The target is a CARD domain-containing protein from Cyanophyceae, and the sequence used here may be just one domain of it. The binding site is a mostly helical surface with adjoining loops, where hydrophobic side chains lie among charged ones, many of them arginines.

Target sequence: MKIERPDEQELTPEEQRELEKLRAIIEQAIADGIITKGERDRISSAMRSDGKVTRQELELVRTLITEKINAGELTTDYS

The starting binder, an antibody Fv: VH: QVQLVQSGAEVKKPGASVKVSCKASGYTLISPVVHWVRQAPGQGLEWMGYIDLRNGVTKYNEKFKGKATMTSDTSASTAYMELSSLRSDDTAVYYCARAEQMEFAFAYWGQGTTVTVSS VL: DIVMTQSPSTLSASVGDRVTITCKASQSVYTLVAWYQQKPGKAPKLLISDDNRLQSGVPSRFSGSGSGTEFTLTISSLQPDDFATYFCQQFYEFPYTFGQGTKLEIK

In silico complex, binder last:
């Protein structure tokens, strides 16, 4: 079976460091099941801090935050 | 639902300046970064730069440095773009655009502000 | 700057046709391409982000594919509402850049 998408590219060492920082920020933000505006803002800043975004960063945010909010597993604090 | 509302059309003479505004209304799950995109008559889209409403940090496409100045009023959730020293080739529609929070593709666009520069 | 090149520039098609629009990037942008539809006098509308994520409210006849440097937008069965200009855009790195556009006209 042929994969419709090319193999995922390996991240550079800098990109890997940025991804690990992003994961840590996200895990801290969602630990109590509530994500605040300040936490969402911090995550957004971390995603493009070097002027680029990676597919892995987008997938991480979507998996750990967006999908869980949509499923009711994570609560958004809008204030 | 999020709506971006821009200021109205402007007709200017060469050498003048113009300031376009962009205000978000509606619910708040939108990126705090306001992007500006230009479309000259019959032409494609050009990214001009952005301003972050949280802290006023800007980034400009080099093509528009010295032409465009982006500012914001965070308390009013409003971004501004001023075009200086207008020339006829600055005639275009200017859009503001924003992503959903934590996304980067432009899910929300203002209606566009037509700036016409003529003698 | 990453150059996005669309083909064709103009495409004539009939209602019911399958339509494919291609976008090439001058360097890899991975999957970080969005597709927009624009009708005359209107702002662009996001159809697809991240090359295969369909925006809410966009009909399922629209689909995206590709990775690296080559990307396609497909409309599986063209409807009257689909006659418009289409743009690809990379959002991998600044400056963001758009393709020059593909005008889809009634044949």
């Amino acid at each position: 079976m042929k994969i419709e998408r090319p193999d995922e590219q390996e991240l550079t060492p800098e990109e890997q460091r940025e991804l690990e920082k992003l994961r840590a920020i996200i895990e801290q933000a969602i630990a109590d099941g509530i994500i605040t505006k300040g936490e969402r803002d911090r995550i957004s800043s971390a995603m493009r801090s070097d002027g680029k975004v990676t597919r892995q960063e987008l997938e991480l945010v979507r998996t750990l935050i967006t999908e869980k909010i949509n499923a009711g597993e994570l609560t958004t604090d809008y204030s | 639902q999020v709506q971006l509302v821009q200021s109205g059309a402007e007709v200017k003479k060469p050498g003048a300046s113009v300031k376009v505004s962009c205000k978000a209304s509606g619910y708040t799950l939108i990126s705090p970064v306001v992007h500006w995109v230009r479309q000259a008559p019959g032409q494609g889209l050009e990214w001009m730069g952005y301003i972050d409403l949280r802290n006023g940090v800007t980034k400009y496409n080099e093509k528009f440095k010295g032409k465009a100045t982006m500012t914001s009023d965070t308390s009013a959730s409003t971004a501004y773009m001023e075009l200086s020293s207008l020339r006829s080739d600055d005639t275009a529609v200017y859009y503001c655009a924003r992503a959903e929070q934590m996304e980067f593709a432009f899910a929300y666009w203002g209606q566009g502000t037509t700036v016409t520069v003529s003698s | 700057d990453i150059v996005m090149t669309q083909s064709p520039s103009t495409l004539s098609a009939s209602v019911g046709d399958r339509v494919t629009i291609t976008c090439k990037a001058s360097q890899s942008v991975y999957t970080l391409v969005a597709w927009y539809q624009q009708k005359p006098g209107k702002a662009p509308k996001l159809l697809i982000s991240d090359d295969n994520r369909l925006q809410s409210g966009v009909p399922s006849r629209f689909s995206g594919s590709g990775s690296g440097t080559e990307f396609t937008l497909t409309i599986s069965s063209l409807q009257p509402d689909d006659f418009a200009t289409y743009f690809c855009q990379q959002f991998y790195e600044f400056p963001y850049t758009f393709g020059q556009g593909t005008k889809l006209e009634i044949k």

Binder residues carry a VH or VL label, all others belong to the target, and numbering runs sequentially along each chain. Nothing here is measured in a lab: structures and outcomes alike are computed predictions. Each mutant is built on the best design so far, the incumbent, and ranked against it.

Problem: VL Tyr92 in CDR-L3 rests against the target's Lys52 and makes a backbone-to-backbone hydrogen bond with Val53. What does VL Tyr92Val do?

Solution: The change is predicted to be strongly deleterious. No reliable pose emerges, but a short, branched valine probably cannot cover the lysine as a ring does.

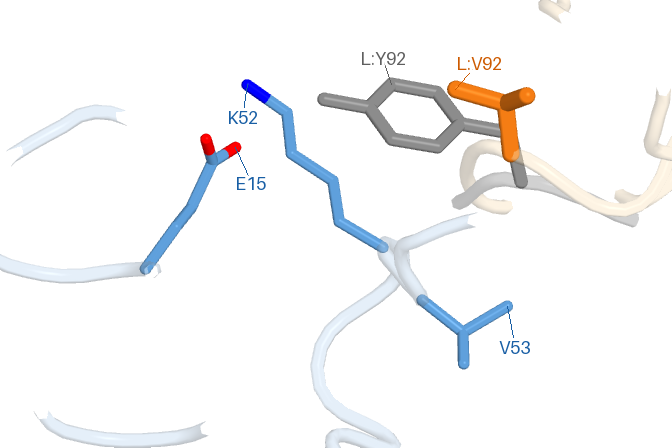
VL Tyr92Val, with the old side chain in gray, the new one in orange, and target Glu15, Lys52 and Val53 in blue. Dashes in these pictures mark polar contacts in a single prediction; the text follows the consensus of the predictions, so the two can differ.

Problem: VL Tyr92Trp puts a larger aromatic in place of the ring lying on Lys52. How does it fare?

Solution: It is expected to reduce affinity sharply, and the binder's placement is again uncertain. Aromatic character alone seems insufficient here.

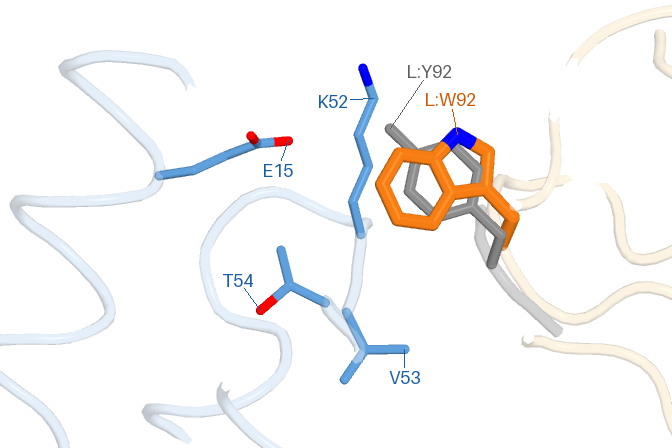
VL Tyr92Trp, laid onto the incumbent's pose, with target Glu15, Lys52, Val53 and Thr54.

Problem: What about a small polar side chain beside Lys52 and Val53, as in VL Tyr92Asn?

Solution: This mutant is predicted to be deleterious, though less severely, and gives no trustworthy structure. All these replacements could in principle keep the backbone bond, so tyrosine's particular shape probably matters.

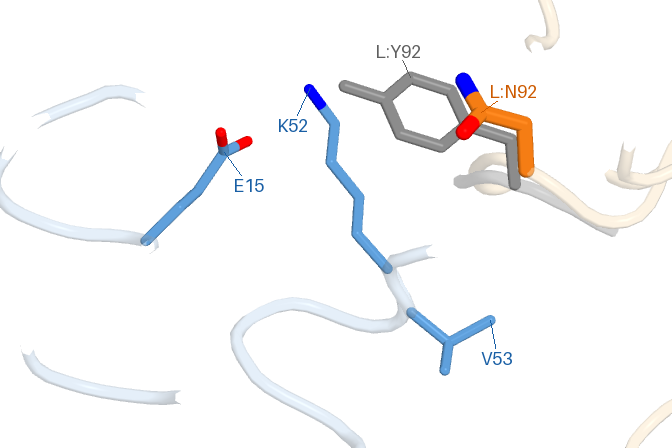
VL Tyr92Asn with target Glu15, Lys52 and Val53.

Problem: VH Leu29 in CDR-H1 touches the target's Tyr78. What happens when VH Leu29Gly removes the side chain?

Solution: Affinity is expected to fall. With no dependable pose the cause is unclear, although glycine offers less hydrophobic surface and may loosen the loop.

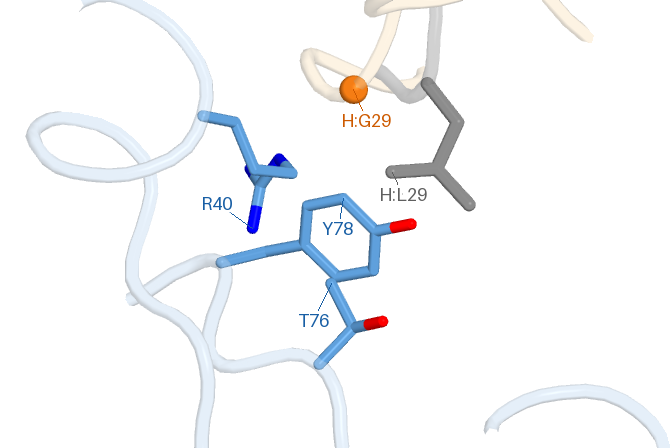
VH Leu29Gly with target Arg40, Thr76 and Tyr78.

Problem: VH Met102 in CDR-H3 sits on a helical patch formed by Ile43, Val61 and Ile65. How does VH Met102Phe compare?

Solution: It is predicted to be beneficial and becomes the incumbent. The ring keeps those partners and also reaches Arg40, Ser44 and Met47, suggesting that a broad, rigid side chain fills this hydrophobic patch more fully. Nearby, VH Thr28 takes over from VH Leu29 against Tyr78.

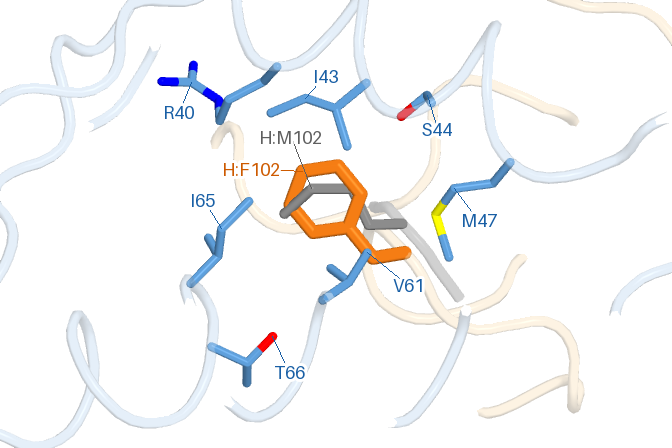
VH Met102Phe with target Arg40, Ile43, Ser44, Met47, Val61 and Ile65.

Problem: VL Leu32 in CDR-L1 leans on Val53 in a target loop. What is the effect of VL Leu32Lys?

Solution: The change is expected to reduce affinity and is dropped. The lysine contacts Leu58 instead, and among other rearrangements VH Arg54 loses its salt bridge to Asp41. A positive charge is probably a poor match for hydrophobic neighbors close to Arg55.

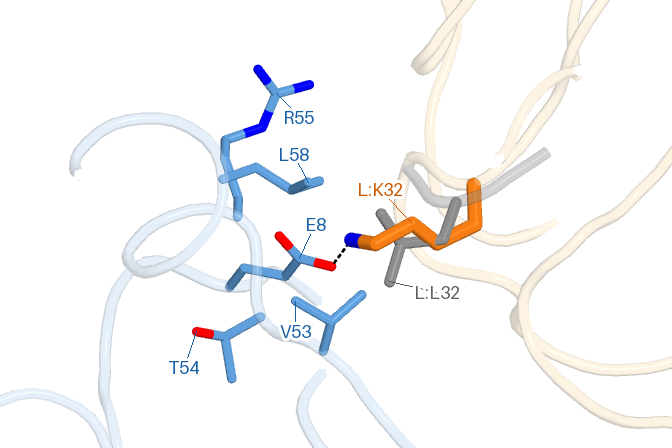
VL Leu32Lys with target Val53, Thr54, Arg55 and Leu58.

Problem: In the incumbent, VH Leu29 only grazes Thr76 and Tyr78. Where does VH Leu29Phe rank?

Solution: The prediction is neutral, so leucine stays. Phenylalanine settles against Arg40 and Ile69, and VH Gln101 gains a hydrogen bond to Ser44. Together with the glycine result, this suggests that having a hydrophobic side chain matters more than its exact shape.

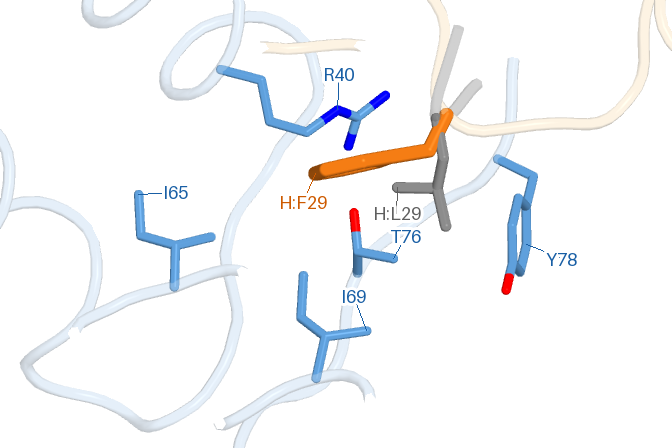
VH Leu29Phe with target Arg40, Ile69, Thr76 and Tyr78.

Problem: VL Phe94 in CDR-L3 lies against Arg48 and Gly51. What follows from VL Phe94Trp?

Solution: Expected affinity is about the same, and the incumbent stands. Tryptophan keeps both partners and adds a backbone hydrogen bond with Gly51. The larger ring finds no new partner, which may be why it brings no advantage.

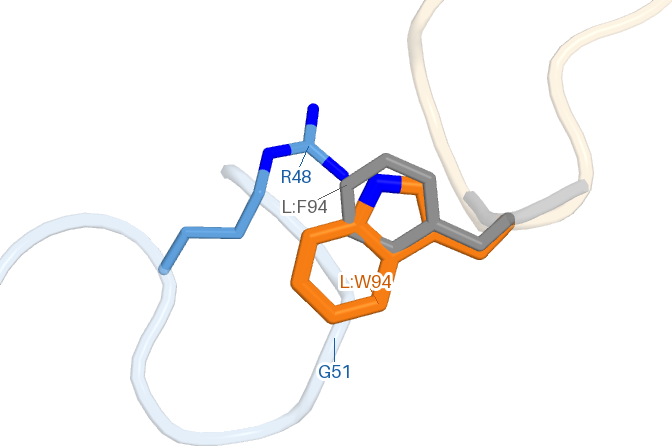
VL Phe94Trp with target Arg48 and Gly51.

Problem: VL Leu32Trp enlarges the side chain that meets Val53. How does the interface respond?

Solution: The mutant is predicted to be deleterious. The binder shifts, with tryptophan touching Ile3, Arg55 and Leu58. VL Tyr92 loses its backbone bond to Val53, and VL Glu93 stops packing against Lys52. The added bulk seems to disturb the hold on this target loop, outweighing new VH contacts.

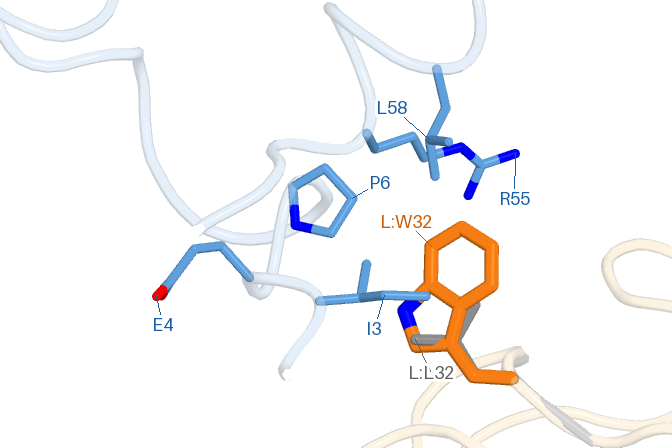
VL Leu32Trp, with the old binder laid onto the new pose, near target Ile3, Arg55 and Leu58.

Problem: VL Asp50 in CDR-L2 forms salt bridges with Arg55 and Arg62, while sitting near the like-charged Glu59. What is the net effect of VL Asp50Val?

Solution: Weaker binding is predicted, so aspartate remains. Valine touches Leu58 but cannot pair with the arginines. The salt bridge from VH Glu103 to Arg62 and the backbone bond from VL Tyr92 to Val53 also disappear. Attraction to the arginines apparently outweighs repulsion from Glu59.

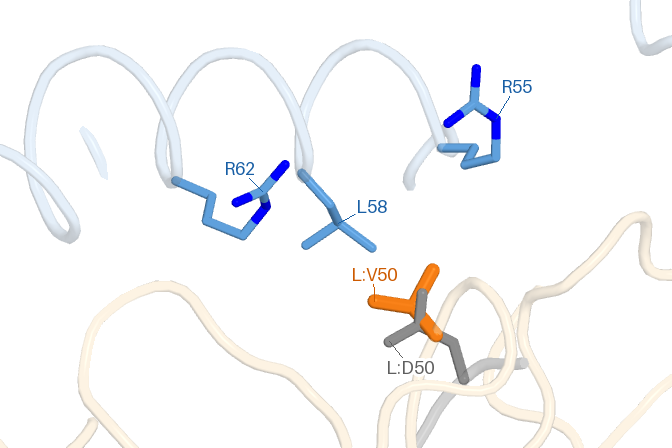
VL Asp50Val with target Arg55, Leu58 and Arg62.

Problem: VH Arg54 in CDR-H2 engages Asp41 through packing, a salt bridge and a hydrogen bond to its backbone. What does reversing the charge with VH Arg54Asp do?

Solution: It is predicted to be neutral and is not kept. The aspartate sits near the negative Asp41 but forms a salt bridge with Lys37. The new pairing may compensate, or the arginine may contribute less than its contacts imply.

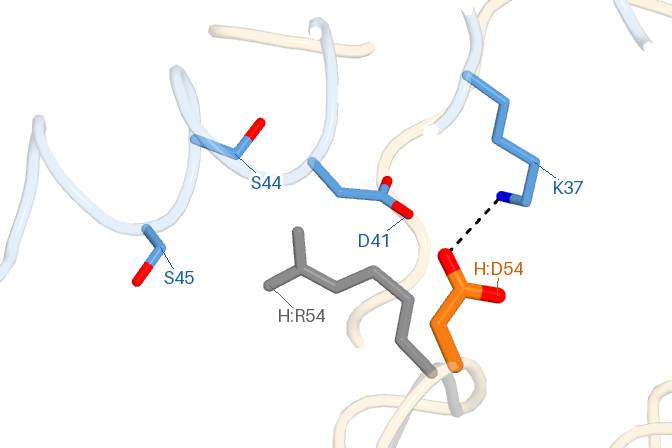
VH Arg54Asp with target Lys37, Asp41, Ser44 and Ser45.

Problem: VH Phe104 in CDR-H3 sits among Met47, Arg48, Val53 and Leu58. How does VH Phe104Trp perform?

Solution: A large loss of affinity is expected, and the complex cannot be modelled with confidence. A plausible reading is that this pocket has room for phenylalanine but not for the wider indole.

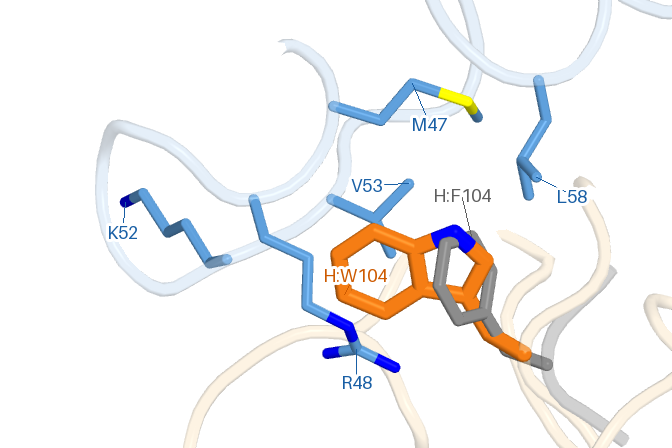
VH Phe104Trp with target Met47, Arg48, Val53 and Leu58.

Problem: VH Arg54Ser swaps the arginine paired with Asp41 for a small, uncharged residue. What is the result?

Solution: It is predicted to be strongly beneficial, and joins VH Met102Phe in the incumbent. Serine simply rests against Asp41. In CDR-H1, VH Leu29 now meets Arg40, VH Pro32 meets Asp41 and VH Val33 meets Arg48, while some contacts lapse, including that of VL Phe94 with Arg48. Removing the charge may let this region settle more closely, at a lower cost in shedding water, which aspartate would not achieve.

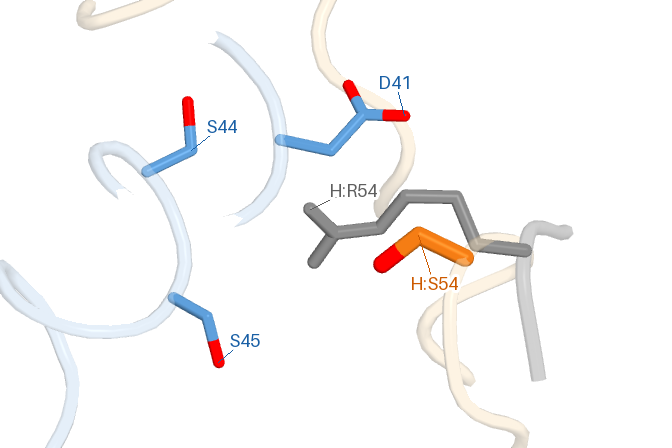
VH Arg54Ser with target Asp41, Ser44 and Ser45.

Problem: VL Phe94 now touches Gly51 and shares a backbone hydrogen bond with it. What does VL Phe94Leu bring?

Solution: The change is expected to enhance affinity and is carried forward. Leucine makes the same contacts, while VH Pro32 leaves Asp41 and VH Gln101 loses hydrogen bonds to Arg40 and Asp41. These contacts do not explain the gain.

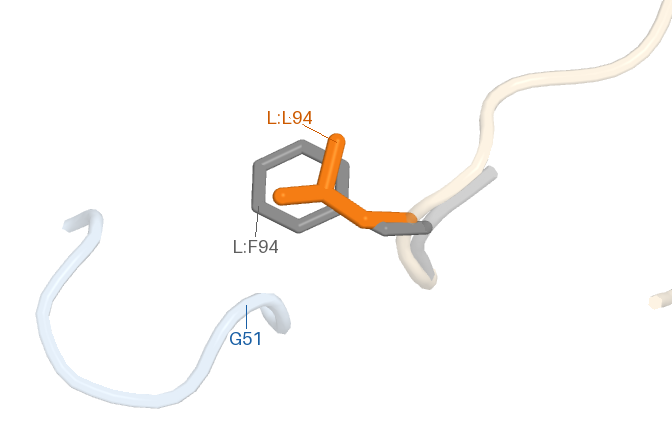
VL Phe94Leu with target Gly51.

Problem: VH Ser54 rests on Asp41. What happens when VH Ser54Tyr places a ring there?

Solution: The mutant is predicted to be neutral, leaving serine in place. Tyrosine contacts Asp41 and Arg42, while VL Ser67 reaches Asp7 and VL Thr31 leaves Arg55. Since a large residue does about as well as a small one, serine's earlier advantage probably reflects lack of charge more than size.

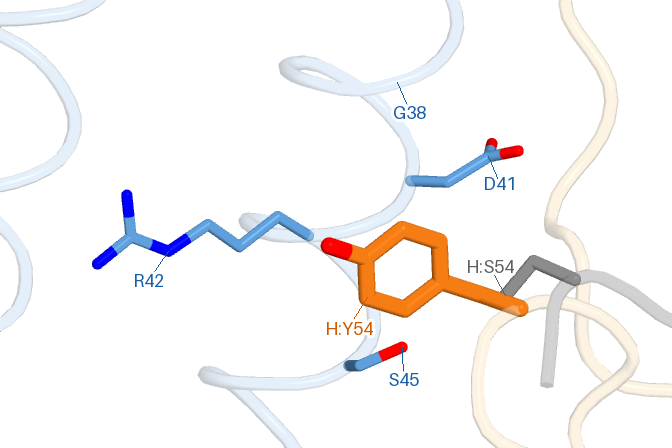
VH Ser54Tyr with target Gly38, Asp41, Arg42 and Ser45.

Problem: VL Glu93 in CDR-L3 lies along Lys52 and forms a salt bridge with it. How does VL Glu93Gln compare?

Solution: Predicted affinity hardly moves, and the incumbent is retained. Glutamine keeps the packing without the salt bridge, suggesting that this charge pair adds little.

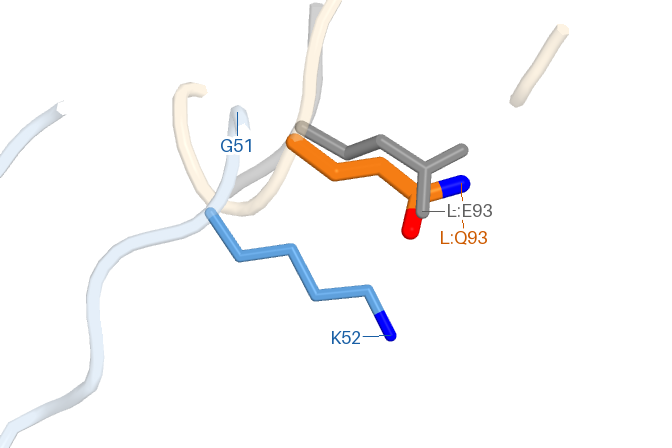
VL Glu93Gln with target Gly51 and Lys52.

The best design of the series combines VH Arg54Ser/Met102Phe with VL Phe94Leu, and is predicted to bind far better than the start.

Its sequence: VH: QVQLVQSGAEVKKPGASVKVSCKASGYTLISPVVHWVRQAPGQGLEWMGYIDLSNGVTKYNEKFKGKATMTSDTSASTAYMELSSLRSDDTAVYYCARAEQFEFAFAYWGQGTTVTVSS VL: DIVMTQSPSTLSASVGDRVTITCKASQSVYTLVAWYQQKPGKAPKLLISDDNRLQSGVPSRFSGSGSGTEFTLTISSLQPDDFATYFCQQFYELPYTFGQGTKLEIK

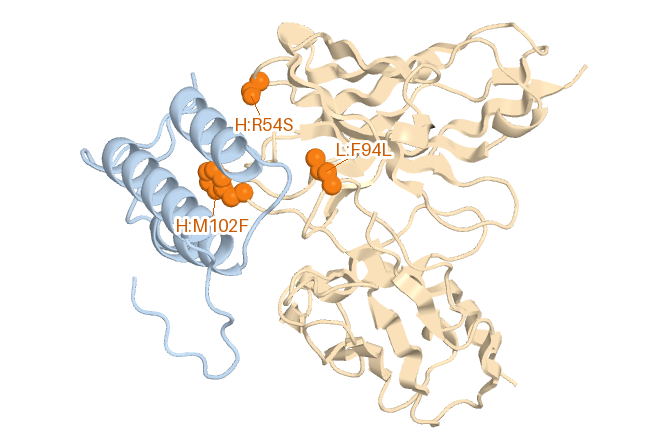
The final complex, with the target in pale blue, the binder in pale orange, and side chains that differ from the start as orange spheres.

What does this target want from a binder? The predictions favor a hydrophobic core supplied by CDR-H3, with VH Phe102 on Ile43, Met47, Val61 and Ile65, and VH Phe104 among Met47, Arg48, Val53 and Leu58. They also favor holding the loop around Lys52 and Val53 with VL Tyr92 and VL Leu32, and facing Arg62 with the acidic VL Asp50, alongside the untested VH Glu103.

Around that core, the modelled preference is for an uncharged residue such as serine or tyrosine at VH 54, a hydrophobic side chain at VH 29, and leucine at VL 94, while VL 93 accepts glutamate or glutamine. The predictions argue against replacing VL Tyr92, enlarging VH Phe104, adding bulk or positive charge at VL 32, trading VL Asp50 for a hydrophobic residue, or cutting VH 29 back to glycine.